# A nanobody against a Kangiella cyclic diguanosine monophosphate-binding protein

Target sequence: MNSERRQFTRVPISAKALIEHNGKQHTAKVVDISLNGAHLRTEVSLKKDSNIQLQIIFDELSPPIHMLAKVVYHKDQDYGVECQEIDLDSMLHLRSMLTLYNNDPETIHQESQALWERNTQGSD

Starting nanobody (VHH) sequence: QVQLQESGGGLVQAGGSLRLSCAASGSTFSTYPMGWYRQAPGKEREFVATISTIGLTLTADSVKGRFTISRDNAKNTVYLQMNSLKPEDTAVYYCAVISKRFLGRGGAVDYWGQGTQVTVSS

Numbering is sequential along each chain and follows no antibody scheme. All structures and binding effects here were computed, not measured.

The site was largely helical. Nanobody P33 and T50 lay against target L88, while nanobody F47, T50, L58 and I98 gathered around target W116. CDR2 hydrogen-bonded to target D89, and CDR3 reached the strand carrying target E85. Each mutant was made from the parent, meaning the best design up to that point.

## CDR2 and CDR3 around target E85 to L92

Predicted affinity following S52N/F102L/R105Y turned out much lower. Nanobody S52 had hydrogen-bonded to target D89, F102 had covered target H66, M67, L68, E85 and I86, and R105 had grazed target N119. The mutant could not be placed reliably, so its contacts were unknown.

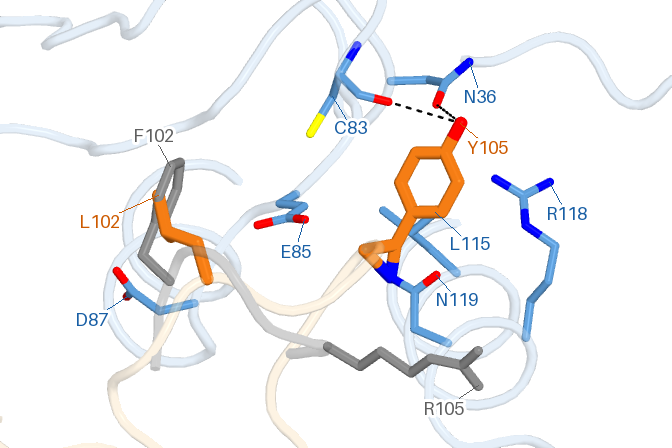
F102L/R105Y near target N36, E85 and N119, with old side chains gray, new ones orange and target residues blue. Throughout, dashed lines are the polar contacts of just the one model drawn; the description keeps to bonds found in a majority of the models.

For modelled binding, T53N/F102Q/G104N was very harmful. Nanobody T53 had hydrogen-bonded to target D89, and G104 had just reached target E85. Putting a polar amide in place of the well-packed F102 ring may have cost hydrophobic contact, but no dependable pose emerged to show it.

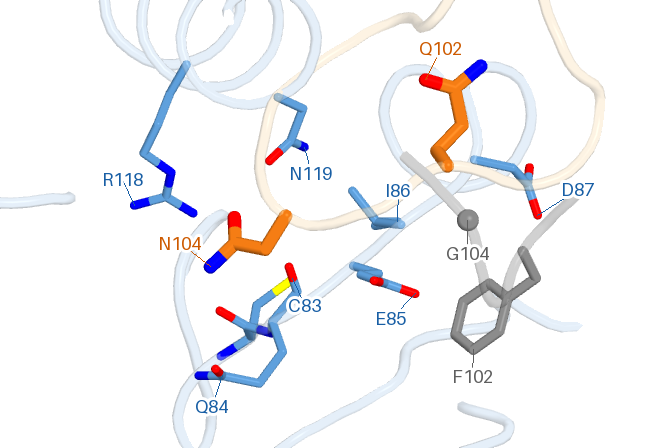
F102Q/G104N laid onto the parent's pose, near target Q84, E85 and I86.

With T57S/L103E/G104L, the predicted association seemed to improve. Nanobody L104 now packed against target N36, C83 and L115 and made a main-chain hydrogen bond with target Q84, while F102 gained one with target I86. This suggested that CDR3 had become anchored along the strand. There were apparent costs: nanobody E103 put like charge beside target E85, and S57 lacked the backbone bond that T57 had made to target R95. This mutant became the parent, with all three replacements kept.

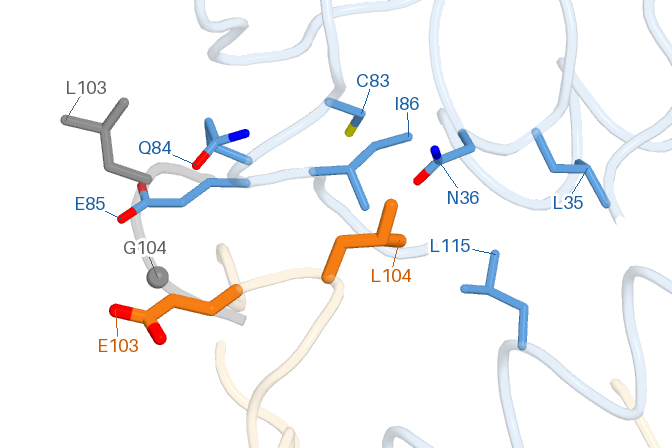
G104L/L103E near target N36, C83, Q84, E85 and L115, with the old binder laid onto the new pose.

The next change, L56F/S57G/R101K, left the computed hold far looser. Nanobody L56 had rested on target L92, which S57 only brushed, and R101 had hydrogen-bonded to target Q53 and lain against target E85. Lysine keeps arginine's charge but not its hydrogen-bonding geometry, although without a credible pose the cause stayed open.

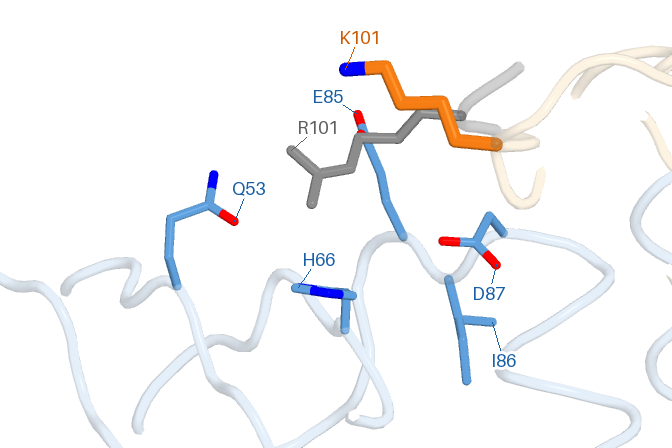
R101K beside target Q53, H66 and E85.

Affinity after T59S/R101Q/F102W was predicted to fall steeply. Nanobody T59 had made a backbone bond to target Q113, and F102 in this parent lay among target I86, D87, L88, M91, W116 and N119. Tryptophan may have been too bulky there, though R101 was lost too and the mutant's placement was uncertain.

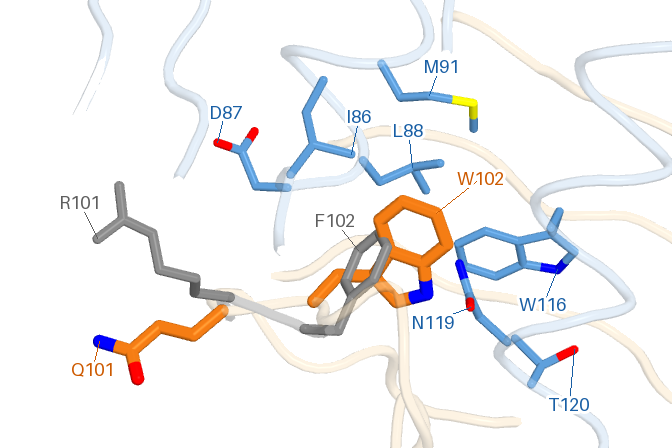
F102W/R101Q near target I86, L88, M91 and W116.

For predicted binding, I54V/K100R/F102Y was severely damaging. Nanobody I54 had packed against target D89, while K100 had skimmed target I86 to L88. Tyrosine would bring a hydroxyl into the largely nonpolar surroundings of position 102, a possible penalty that could not be checked without a trustworthy pose.

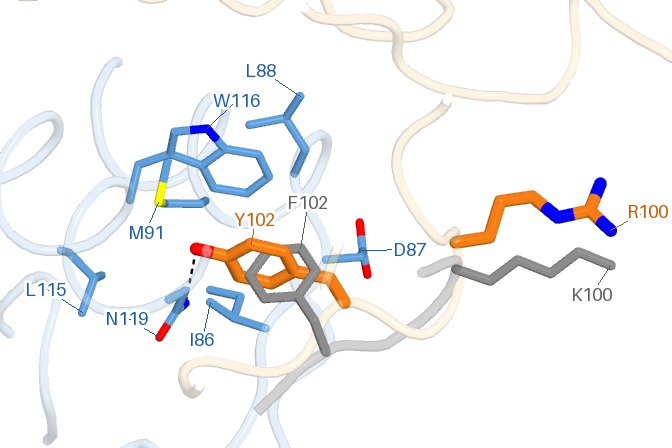
F102Y/K100R near target I86, D87, L88 and M91.

With S52L/L56W/I98F, the modelled association deteriorated sharply, and no clear binding mode remained. Leucine could not supply the hydroxyl with which nanobody S52 met target D89. The larger rings at 56 and 98 may also have crowded target L92 and W116, where the parent's aliphatic side chains already fitted.

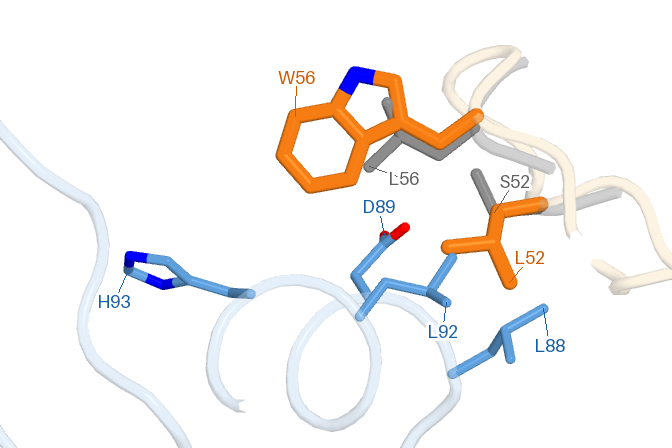
L56W/S52L laid onto the parent's pose, near target L88, D89 and L92.

## Around target W116 and the neighbouring strand

The effect of L56M/F102I/A108H was a tighter predicted hold. Nanobody M56 stayed on target L92. I102 kept the main-chain bond with target I86 and the packing on target I86, L88, M91 and W116, shedding the polar D87 and N119. Nanobody H108 lay against target W116 as alanine had, but without its backbone bonds to target N119. Isoleucine may suit this nonpolar patch, but the contacts did not clearly explain the gain. All three replacements passed into the new parent.

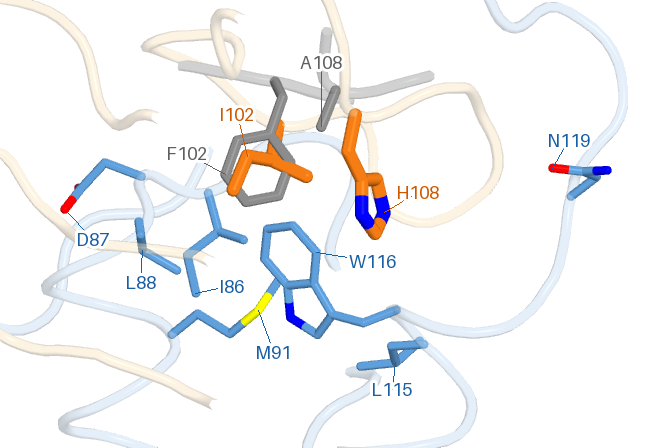
F102I/A108H near target I86, L88, M91 and W116.

Computed affinity following I98V/G107Q/H108Q came out far lower, with no reliable pose. Nanobody I98 and H108 had both leaned on target W116, and G107 had lightly touched target G122 and S123. A shorter side chain at 98 and the loss of the ring at 108 may have left that tryptophan less well covered.

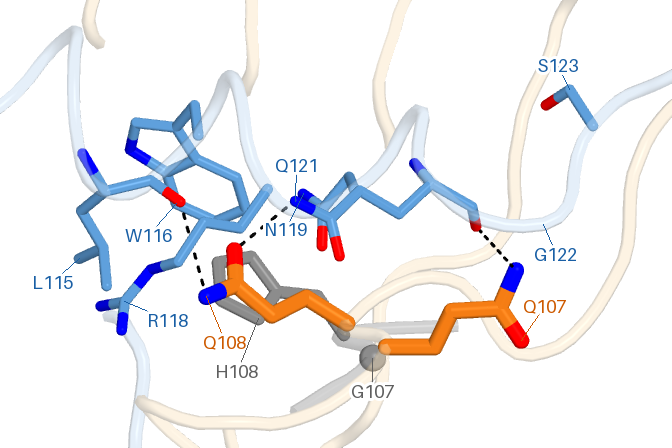
H108Q/G107Q near target W116, G122 and S123.

For binding in the model, L58F/L104T/G107L was strongly detrimental. Nanobody L58 had contacted target W116, and L104 had lain among target N36, C83 and L115. Threonine is shorter and more polar than leucine and might fill that space poorly, but the complex was too uncertain to tell.

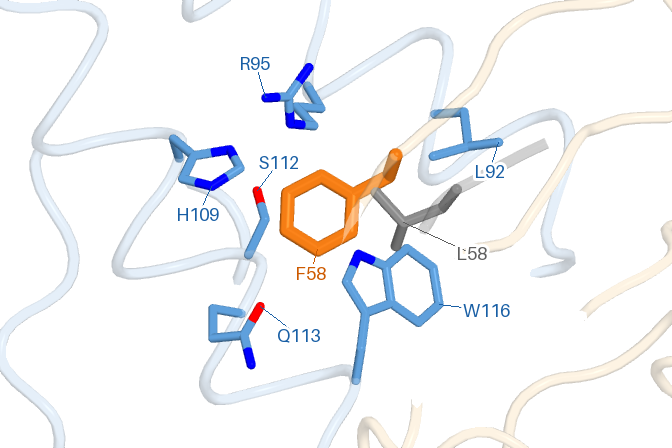
L58F beside target S112, Q113 and W116.

With M34F/I102R/R105F, the predicted association weakened greatly, leaving no convincing pose. Nanobody M34 had made no steady target contact. R105, however, had formed a salt bridge with target E82 and hydrogen bonds to target N36 and the C83 backbone, which a phenyl ring cannot reproduce. Arginine at 102 would also bring charge into a hydrophobic patch.

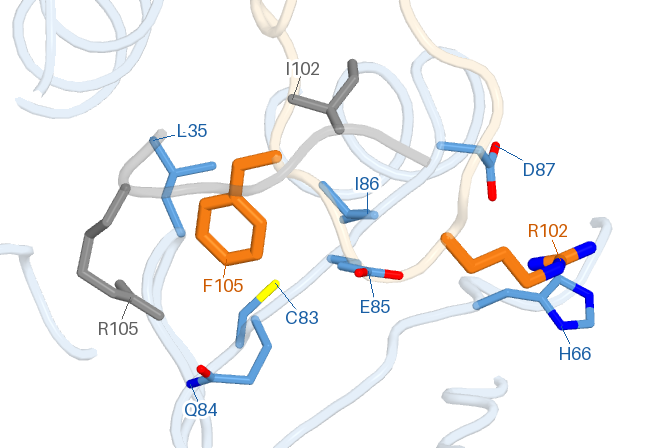
R105F/I102R laid onto the parent's pose, near target C83, E85 and I86.

The change E103V/G106R/H108G made the computed hold much looser. Nanobody V103 packed against target E85, removing the like-charge pairing, and R106 merely grazed target G122. G108 gained a main-chain bond with target N119 but gave up the packing on target W116. Despite some gains elsewhere, nanobody I102 lost target M91 and L104 lost target N36, so poorer packing may have outweighed any electrostatic relief.

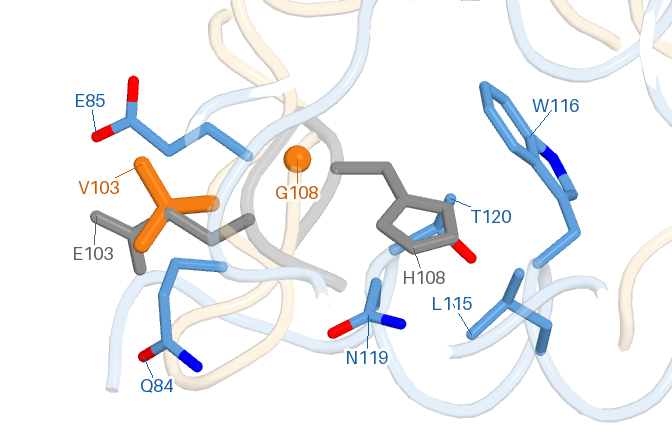
H108G/E103V near target E85, W116 and N119.

Expected affinity following P33T/L104W/G107S turned out much lower. Nanobody P33 had sat on target L88, whereas G107 had been peripheral. Tryptophan may have overfilled the space that L104 occupied beside target C83 and L115, though the mutant found no well-defined position.

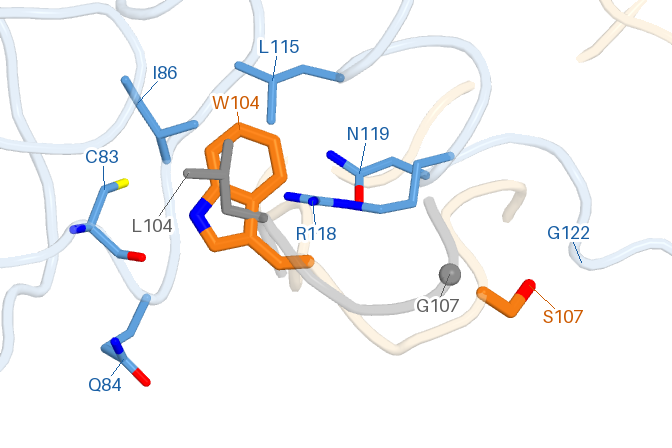
L104W/G107S near target C83, Q84, L115 and G122.

For computed binding, I102V/L104I/G106N was very harmful. These replacements shortened the side chain facing target M91, moved the branch point of the one facing target L115, and removed a flexible glycine near target S123. CDR3 may need exact shape as well as hydrophobicity, but there was no secure pose to confirm this.

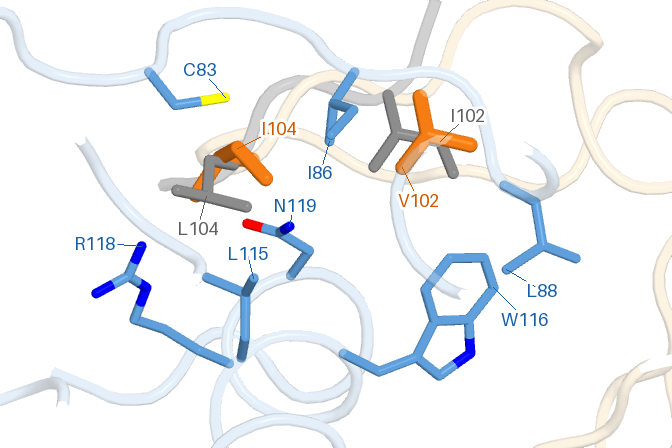
L104I/I102V near target C83, I86, L115 and W116.

With I102Y/G107L/Y111W, the association was predicted to deteriorate badly, and its geometry was unresolved. Nanobody Y111 had had no consistent target partner, and G107 only glancing ones. Tyrosine at 102 again accompanied a large loss, perhaps fitting poorly against target I86 and M91, although losing the glycine could also have strained the loop.

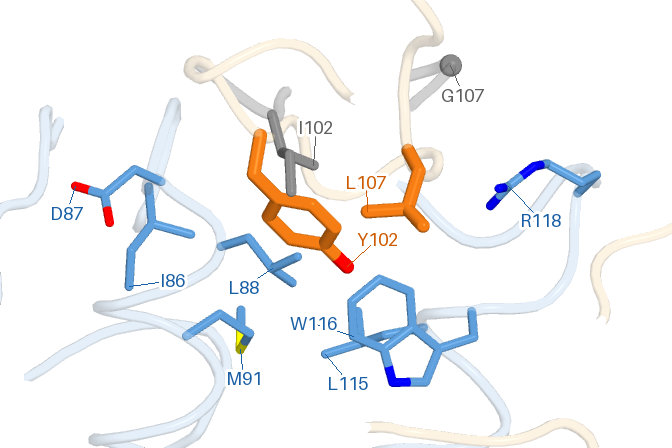
I102Y/G107L near target I86, L88, M91 and W116.

## CDR2 and the C-terminal side of CDR3

The effect of M56L/T59Y/H108P was a far looser modelled hold. Nanobody L56 only brushed target D89 and L92, while Y59 kept the backbone bond to target Q113 and P108 still met target W116. Elsewhere, nanobody I102 lost target W116, D61 lost target Q113, and E46 approached the like charge of target E117. New hydrogen bonds from framework Y37 and F47 apparently did not compensate.

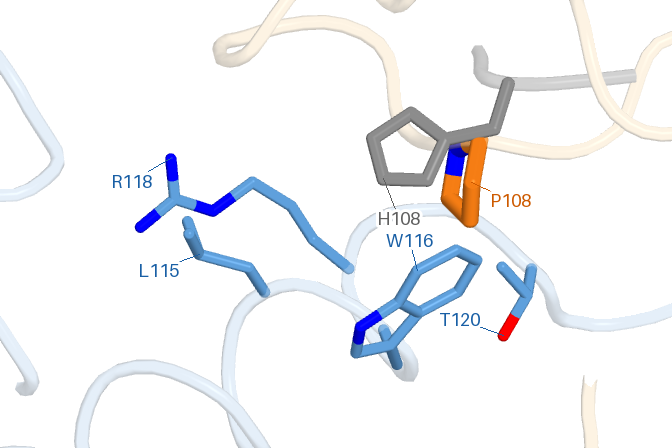
H108P beside target L115, W116 and R118.

Predicted affinity following S52G/R105L/G106F dropped sharply, and the pose shifted. Nanobody G52 lacked the hydrogen bond to target D89, and L105 traded the polar network at target N36, E82 and C83 for packing on target N119. F106 settled onto target I86, L88, M91, L115, W116 and N119, much of it the patch I102 had used, and I102 lost its main-chain bond with target I86. The new hydrophobic contact seemed a poor substitute for those directional bonds.

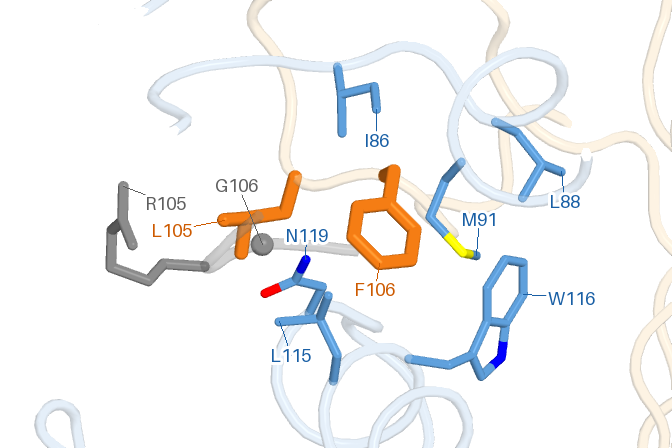
G106F/R105L near target I86, M91, W116 and N119, with the old binder laid onto the new pose.

## The interface as a whole

The best design combined T57S/L103E/G104L with L56M/F102I/A108H. It was predicted to bind far better than the starting nanobody, with moderate confidence in the modelled interface.

Final sequence: QVQLQESGGGLVQAGGSLRLSCAASGSTFSTYPMGWYRQAPGKEREFVATISTIGMSLTADSVKGRFTISRDNAKNTVYLQMNSLKPEDTAVYYCAVISKRIELRGGHVDYWGQGTQVTVSS

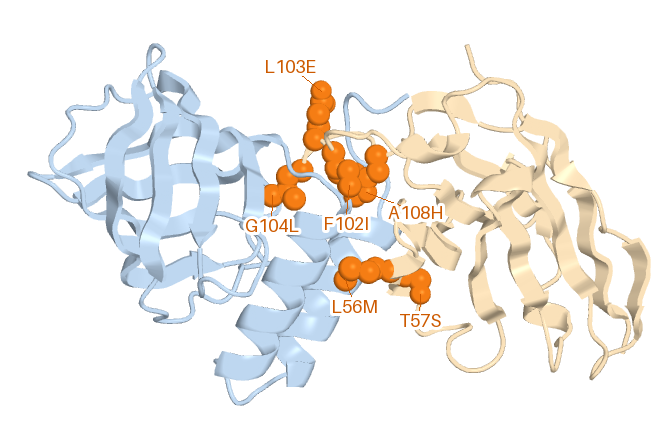
The final complex, with the target pale blue, the nanobody pale orange and side chains that differ from the start as orange spheres.

Because replacements always came in threes, preferences at single positions are inferences. The predictions favor close, mostly nonpolar cover of target L88 and W116, supplied by nanobody P33, F47, T50, L58, I98 and H108. In CDR2 they favor a small hydrogen-bonding serine at 52 for target D89, and a flexible nonpolar side chain such as methionine at 56 for target L92.

In CDR3 they favor isoleucine at 102 and leucine at 104, with their backbones bonded to target I86 and Q84, and arginine at 105 to meet target E82 and N36. Changes to avoid, as they appeared only in mutants predicted to bind much worse, include polar, charged or oversized side chains at 102, aromatics at 56, 58 or 98, and loss of R105 or the glycines at 106 and 107. Even close aliphatic relatives at 102 and 104 accompanied large losses, so the predictions appear to favor a precise fit over added hydrophobic bulk.